# Antibody mutations against a bacterial BolA/IbaG protein

A lone histidine sits in a loop of this binding site, just ahead of a strand, while helices supply much of the remaining surface. The target is a bacterial BolA/IbaG family iron-sulfur metabolism protein, and the binder is an antibody Fv. All structures and binding outcomes here are computed, not measured.

Target sequence: MIEDLQERIESAIPEAVVEVSGEGNRFEIRVVAQAFEGLSRVKRQQAVYAAIGDLISSGAVHAVTIRALTPAEAG

Starting design: VH: QVQLVQSGAEVKKPGASVKVSCKASGYNFKFYQIHWVRQAPGQGLEWMGYIYAFDGSTKYNEKFKGKATMTSDTSASTAYMELSSLRSDDTAVYYCARSDLETGAFDYWGQGTTVTVSS VL: DIVMTQSPSTLSASVGDRVTITCKASQSISSYLAWYQQKPGKAPKLLISDASNLQSGVPSRFSGSGSGTEFTLTISSLQPDDFATYFCQQTYTNSYTFGQGTKLEIK

Here is the predicted structure of the unmutated complex.
Amino acid sequence: MIEDLQERIESAIPEAVVEVSGEGNRFEIRVVAQAFEGLSRVKRQQAVYAAIGDLISSGAVHAVTIRALTPAEAG
Amino acid sequence: QVQLVQSGAEVKKPGASVKVSCKASGYNFKFYQIHWVRQAPGQGLEWMGYIYAFDGSTKYNEKFKGKATMTSDTSASTAYMELSSLRSDDTAVYYCARSDLETGAFDYWGQGTTVTVSS
Amino acid sequence: DIVMTQSPSTLSASVGDRVTITCKASQSISSYLAWYQQKPGKAPKLLISDASNLQSGVPSRFSGSGSGTEFTLTISSLQPDDFATYFCQQTYTNSYTFGQGTKLEIK
Repeated sequence: MIEDLQERIESAIPEAVVEVSGEGNRFEIRVVAQAFEGLSRVKRQQAVYAAIGDLISSGAVHAVTIRALTPAEAG
Repeated sequence: QVQLVQSGAEVKKPGASVKVSCKASGYNFKFYQIHWVRQAPGQGLEWMGYIYAFDGSTKYNEKFKGKATMTSDTSASTAYMELSSLRSDDTAVYYCARSDLETGAFDYWGQGTTVTVSS
Repeated sequence: DIVMTQSPSTLSASVGDRVTITCKASQSISSYLAWYQQKPGKAPKLLISDASNLQSGVPSRFSGSGSGTEFTLTISSLQPDDFATYFCQQTYTNSYTFGQGTKLEIK
């Protein structure tokens, strides 16, 4: 599941650096991508939701905490 | 502003059906679940199920399987719940609510739709 | 299913009082608990998510605490506007169980 989440997000968001942790059906996702520049927190989260939407639908992901940062914000 | 606006009150006879609507605005409807919650007169809140607008997938509380059918129309940003084979004990206020996928909490609620079932 | 039990069922208090409402889960739900306020004739309003996270626009006199199986909602100085029924809800599983409610009456 963790690897699947990483692959989906990396495929959907150009040049993203993705870290996924969690167990069962609850996950924490850290995504660093220049593509987030100029996007609100909500719009960044929605980009991630779009990449993993079918996993949310199936119940494989029940809840997800997303930290979506630009490289500048990530330090 | 996020807003959920429900259809008006309904009075039905036993054996009929009713379809309640919940129109969302102020956010991208596709990416959020819409939940339905029942509150019988003088009673607490009872979760009925949800629809995920992303692909129309549903999950029902087992108590309401066969009673409730949840659908959505993403182009209209609207969720629906149909109750079939109505009985007098289906008399309640029915709320729609949006859940936050981070916390699971219901952060925005519709105003409620009163369904009254009487002979 | 996870059963959520609130206590007390009814609470009477005066303006200015500190009040506490308890919610117990039949199994551990970590910190995945929400609190709602509902006034007569109105929809519930989210006060707190994740046991302790106060929603934007909710007065700071409201606070939540707890983890595992026992959670509390506290109002530090009761105001007339706080007359309502309060519900807890587990958000740990996708079956979203509510407590039975606590009616707060202001003298």

HC and LC mark the antibody's heavy and light chains, each numbered sequentially. At the start, CDR-H1 and CDR-H2 meet the target's helical surface, CDR-H3 reaches target R41, Y49, V64 and T65, and the LC contacts target R26 and the histidine, H62. Each mutant is made from and compared with the working design, the best so far.

## 1. HC N28T

Q: What does threonine do in place of this CDR-H1 asparagine?

A: Predicted binding is essentially unchanged. HC N28 rests against target Q46, whereas threonine hydrogen-bonds to it, and LC Y92 gains contact with target R26. These additions bring no clear advantage, so asparagine stays.

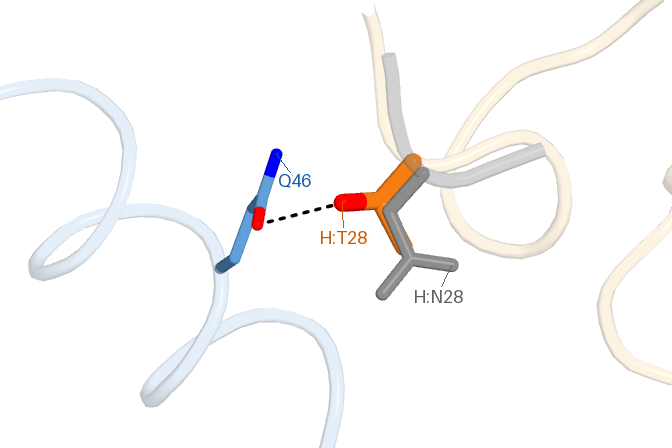
HC N28T beside target Q46, with the old side chain gray, the new one orange and target residues blue. These views use one predicted model apiece and draw its polar contacts as dashes; only those that persist from model to model count as bonds in the text.

## 2. HC Y52F

Q: What happens when this CDR-H2 tyrosine becomes phenylalanine?

A: Predicted binding is reduced. HC Y52 lies against target I56 and S57, but the mutant cannot be placed reliably. Only the hydroxyl differs, suggesting that it matters, although the contacts do not show how. Tyrosine is kept.

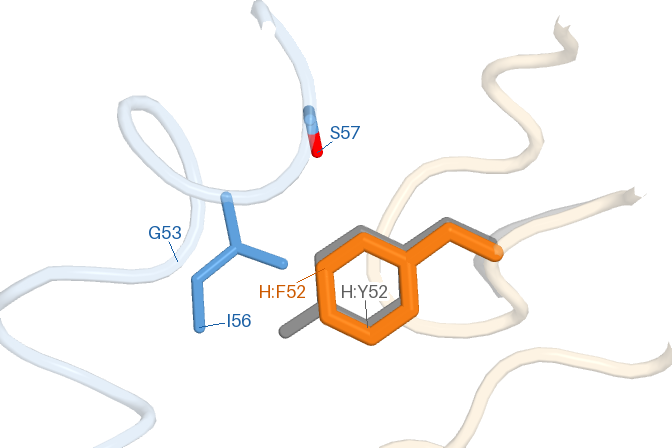
HC Y52F with target G53, I56 and S57.

## 3. HC G104V

Q: How does valine compare with glycine here in CDR-H3?

A: It greatly improves predicted binding. Glycine has no lasting contact with the target, while valine fits against target H62 and A63. Its branched, nonpolar side chain probably fills empty space and may also steady the loop. HC G104V joins the working design.

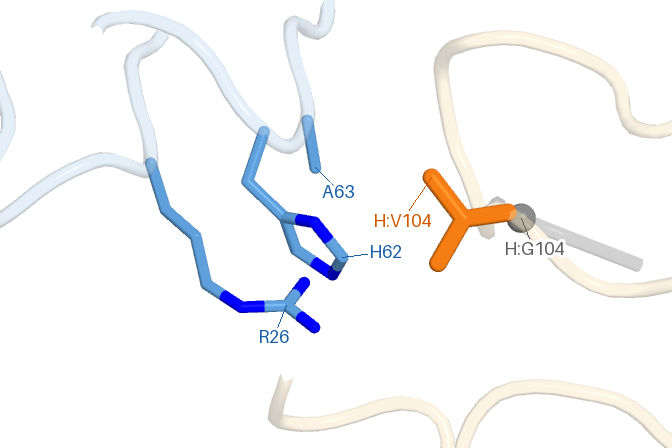
HC G104V with target R26, H62 and A63.

## 4. HC F31R

Q: What follows from exchanging this CDR-H1 phenylalanine for arginine?

A: Predicted binding is sharply reduced. The ring covers target Q46, Y49 and A50, and with arginine no dependable binding arrangement emerges. A flexible, charged side chain likely suits this partly nonpolar helical patch poorly. Phenylalanine remains.

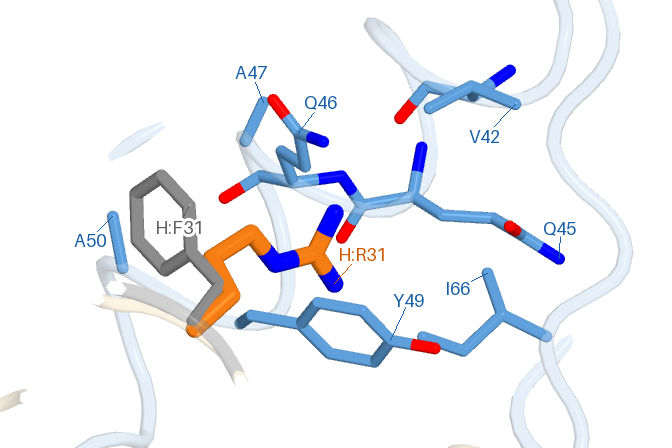
HC F31R, overlaid on the earlier design's pose, near target Q46, Y49 and A50.

## 5. LC Y32Q

Q: What is the effect of glutamine in place of this CDR-L1 tyrosine?

A: Predicted binding stays about the same. Both side chains lie against target R26, so this contact does not appear to require a ring. The working design keeps tyrosine.

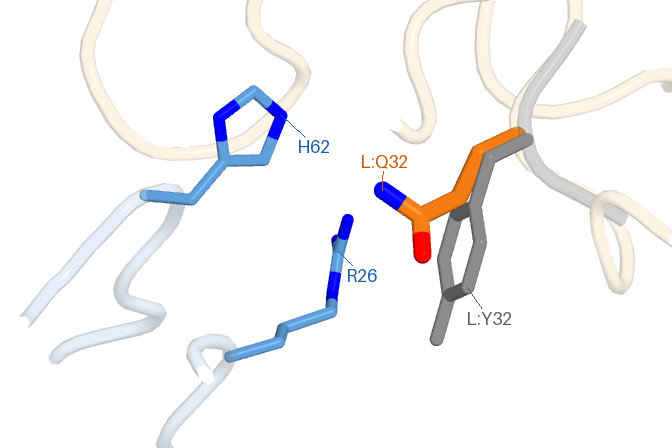
LC Y32Q with target R26 and H62.

## 6. HC L101G

Q: How does glycine compare with leucine here in CDR-H3?

A: It greatly reduces predicted binding. Leucine nestles against target Y49 and I56, and its backbone hydrogen-bonds to the backbone of target V64. The mutant's placement is uncertain. Glycine could still form that bond in principle, so lost nonpolar packing and a looser loop are plausible causes. Leucine stays.

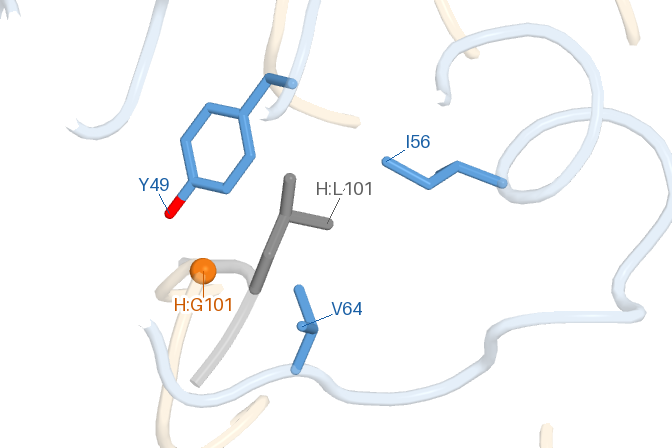
HC L101G, overlaid on the earlier design's pose, with target Y49, I56 and V64.

## 7. LC Y96R

Q: What happens when this CDR-L3 tyrosine becomes arginine?

A: The mutation reduces predicted binding. Tyrosine presses against target H62, which arginine only grazes. HC N28 gains packing and a hydrogen bond with target Q46, apparently too little to offset the missing ring. The mutation is dropped.

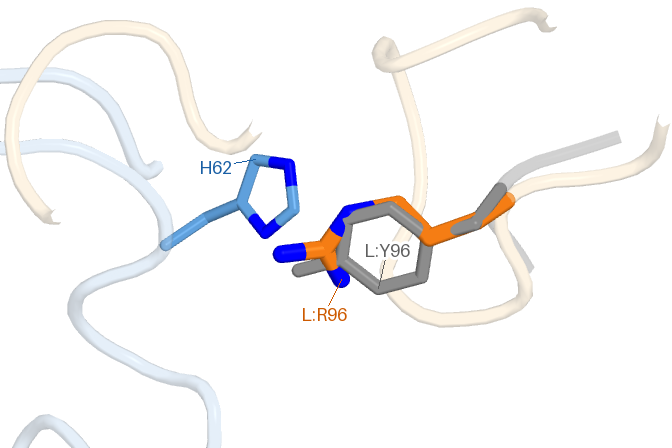
LC Y96R beside target H62.

## 8. HC F54R

Q: What does arginine do in place of this CDR-H2 phenylalanine?

A: Predicted binding is strongly reduced. The ring lies over target G53, whereas the mutant has no trustworthy modelled position. Glycine leaves the helix surface exposed, probably favoring a flat ring over a charged group. Phenylalanine is retained.

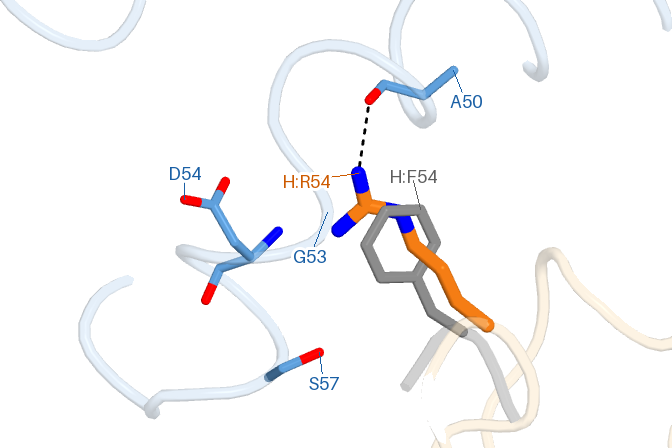
HC F54R with target A50, G53, D54 and S57.

## 9. HC S57G

Q: What follows from exchanging this CDR-H2 serine for glycine?

A: Predicted binding is improved. Either residue only brushes target S57, but contacts appear elsewhere: HC Y50 hydrogen-bonds to the backbone of target S57, HC Y52 meets target G53, and HC N28 hydrogen-bonds to target Q46. Glycine's backbone freedom may let its neighbors settle closer. HC S57G is carried forward.

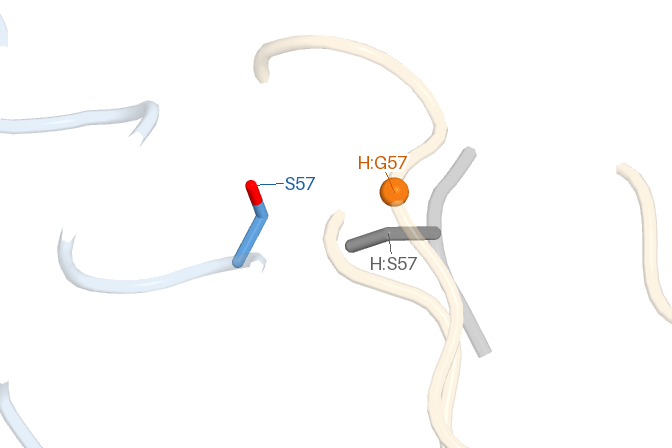
HC S57G beside target S57.

## 10. LC T93N

Q: How does asparagine compare with threonine here in CDR-L3?

A: There is little change in predicted binding. Both small polar residues make only glancing contact with target H62, consistent with a peripheral role. Threonine stays.

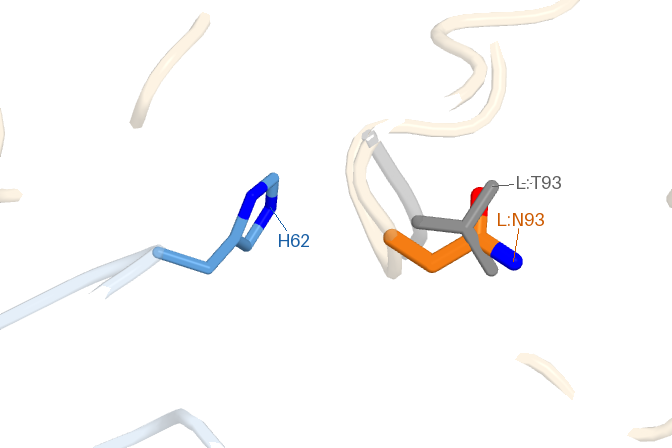
LC T93N beside target H62.

## 11. HC F54V

Q: What is the effect of valine in place of the CDR-H2 phenylalanine?

A: Predicted binding is reduced. In the working design, the ring covers target A50 and G53. Valine scarcely reaches target G53, and the hydrogen bond from HC N28 to target Q46 disappears. Nonpolar character seems insufficient without reach and breadth, so phenylalanine remains.

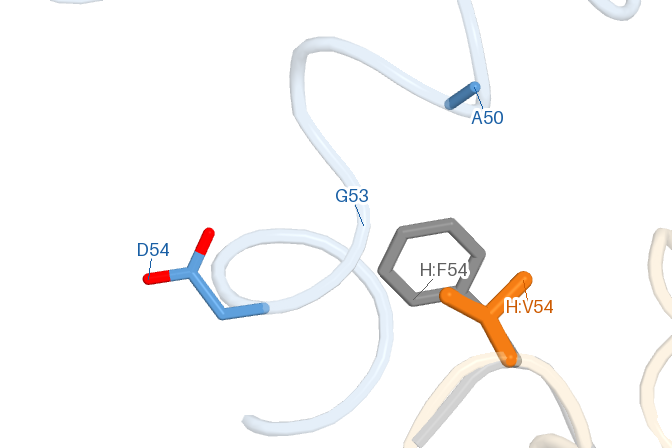
HC F54V with target A50, G53 and D54.

## 12. HC Y32F

Q: What happens when this CDR-H1 tyrosine becomes phenylalanine?

A: Predicted binding holds about level. Either ring merely skims target Q46, and the hydroxyl appears to contribute little here. The mutation is not adopted.

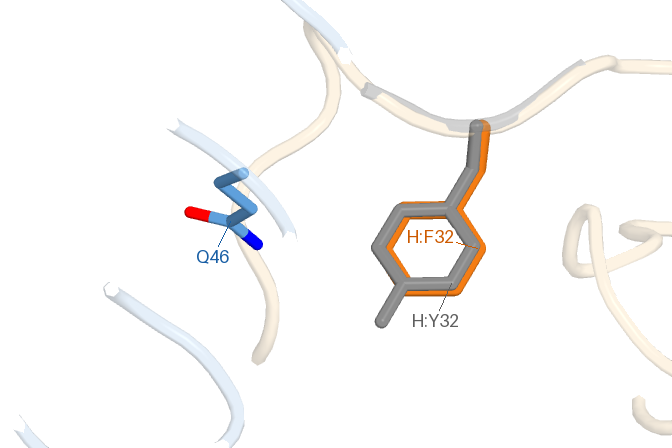
HC Y32F beside target Q46.

## 13. LC Y92F

Q: What does the same exchange do here in CDR-L3?

A: It leaves predicted binding essentially unchanged. Both rings have only marginal contact with target R26 and H62. HC N28 loses its hydrogen bond to target Q46 at no evident cost. Tyrosine is kept.

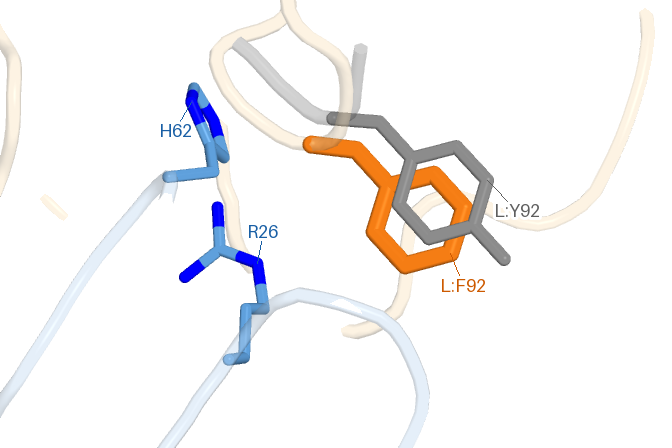
LC Y92F with target R26 and H62.

## 14. HC Q33K

Q: How does lysine compare with glutamine here in CDR-H1?

A: Lysine improves predicted binding. Glutamine hardly reaches target I56, while lysine lies against it and hydrogen-bonds to its backbone. The longer chain probably supplies nonpolar contact while delivering its amino group to the carbonyl oxygen. Although LC Y96 loses a hydrogen bond to target H62, HC Q33K enters the working design.

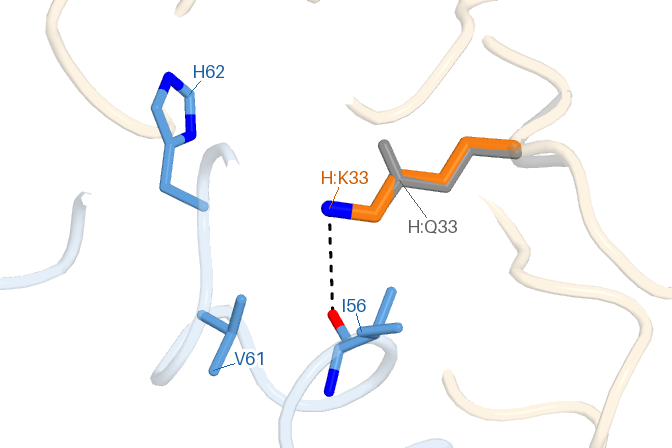
HC Q33K with target I56, V61 and H62.

## 15. HC F54W

Q: What follows from exchanging the CDR-H2 phenylalanine for tryptophan?

A: Predicted binding is about the same. Both rings cover target A50 and G53, though the backbone of LC Y92 loses a hydrogen bond to target H62. Alongside the arginine and valine mutants, this suggests a preference for a broad aromatic face, with no reward for extra size. Phenylalanine stays.

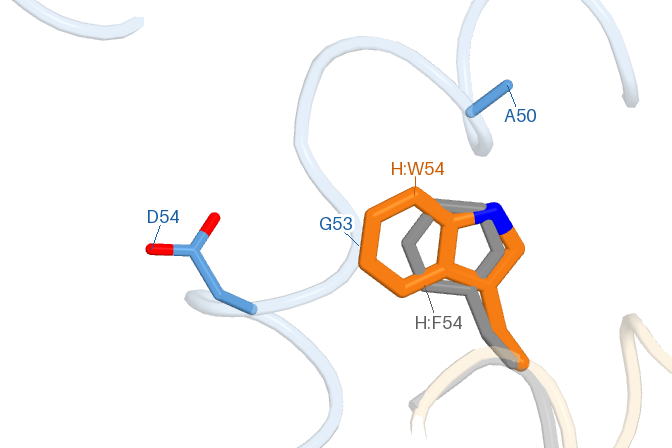
HC F54W with target A50, G53 and D54.

## The final design

The best design combines HC Q33K/S57G/G104V. Its predicted binding is greatly improved over the start, and its interface is modelled with confidence.

Final sequence: VH: QVQLVQSGAEVKKPGASVKVSCKASGYNFKFYKIHWVRQAPGQGLEWMGYIYAFDGGTKYNEKFKGKATMTSDTSASTAYMELSSLRSDDTAVYYCARSDLETVAFDYWGQGTTVTVSS VL: DIVMTQSPSTLSASVGDRVTITCKASQSISSYLAWYQQKPGKAPKLLISDASNLQSGVPSRFSGSGSGTEFTLTISSLQPDDFATYFCQQTYTNSYTFGQGTKLEIK

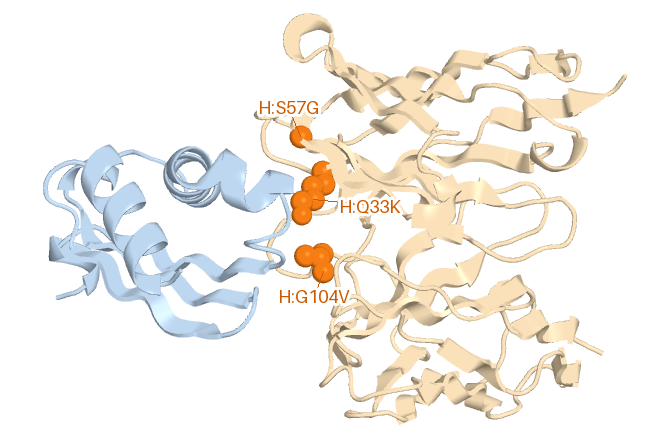
The final complex, with the target pale blue, the binder pale orange and side chains that differ from the start as orange spheres.

## What this target wants from a binder

Along the target's helical surface, the predictions favor aromatic rings: HC F31 over target Q46, Y49 and A50, HC Y52 with its hydroxyl beside target I56 and S57, and phenylalanine or tryptophan at HC 54 over target A50 and G53. Nearby, they favor a long hydrogen-bond donor, lysine, at HC 33 and a flexible glycine at HC 57.

In CDR-H3, they favor nonpolar side chains: HC L101 against target Y49 and I56, and HC V104 against target H62 and A63. The ring of LC Y96 also meets that histidine. HC E102 forms a salt bridge with target R41, though no mutant tests its value.

The mutations tried at HC 28 and 32 and at LC 32, 92 and 93 make little predicted difference. The changes to avoid, according to the predictions, are arginine at HC 31, HC 54 or LC 96, trimming HC 54 to valine or HC 101 to glycine, and removing the hydroxyl of HC Y52.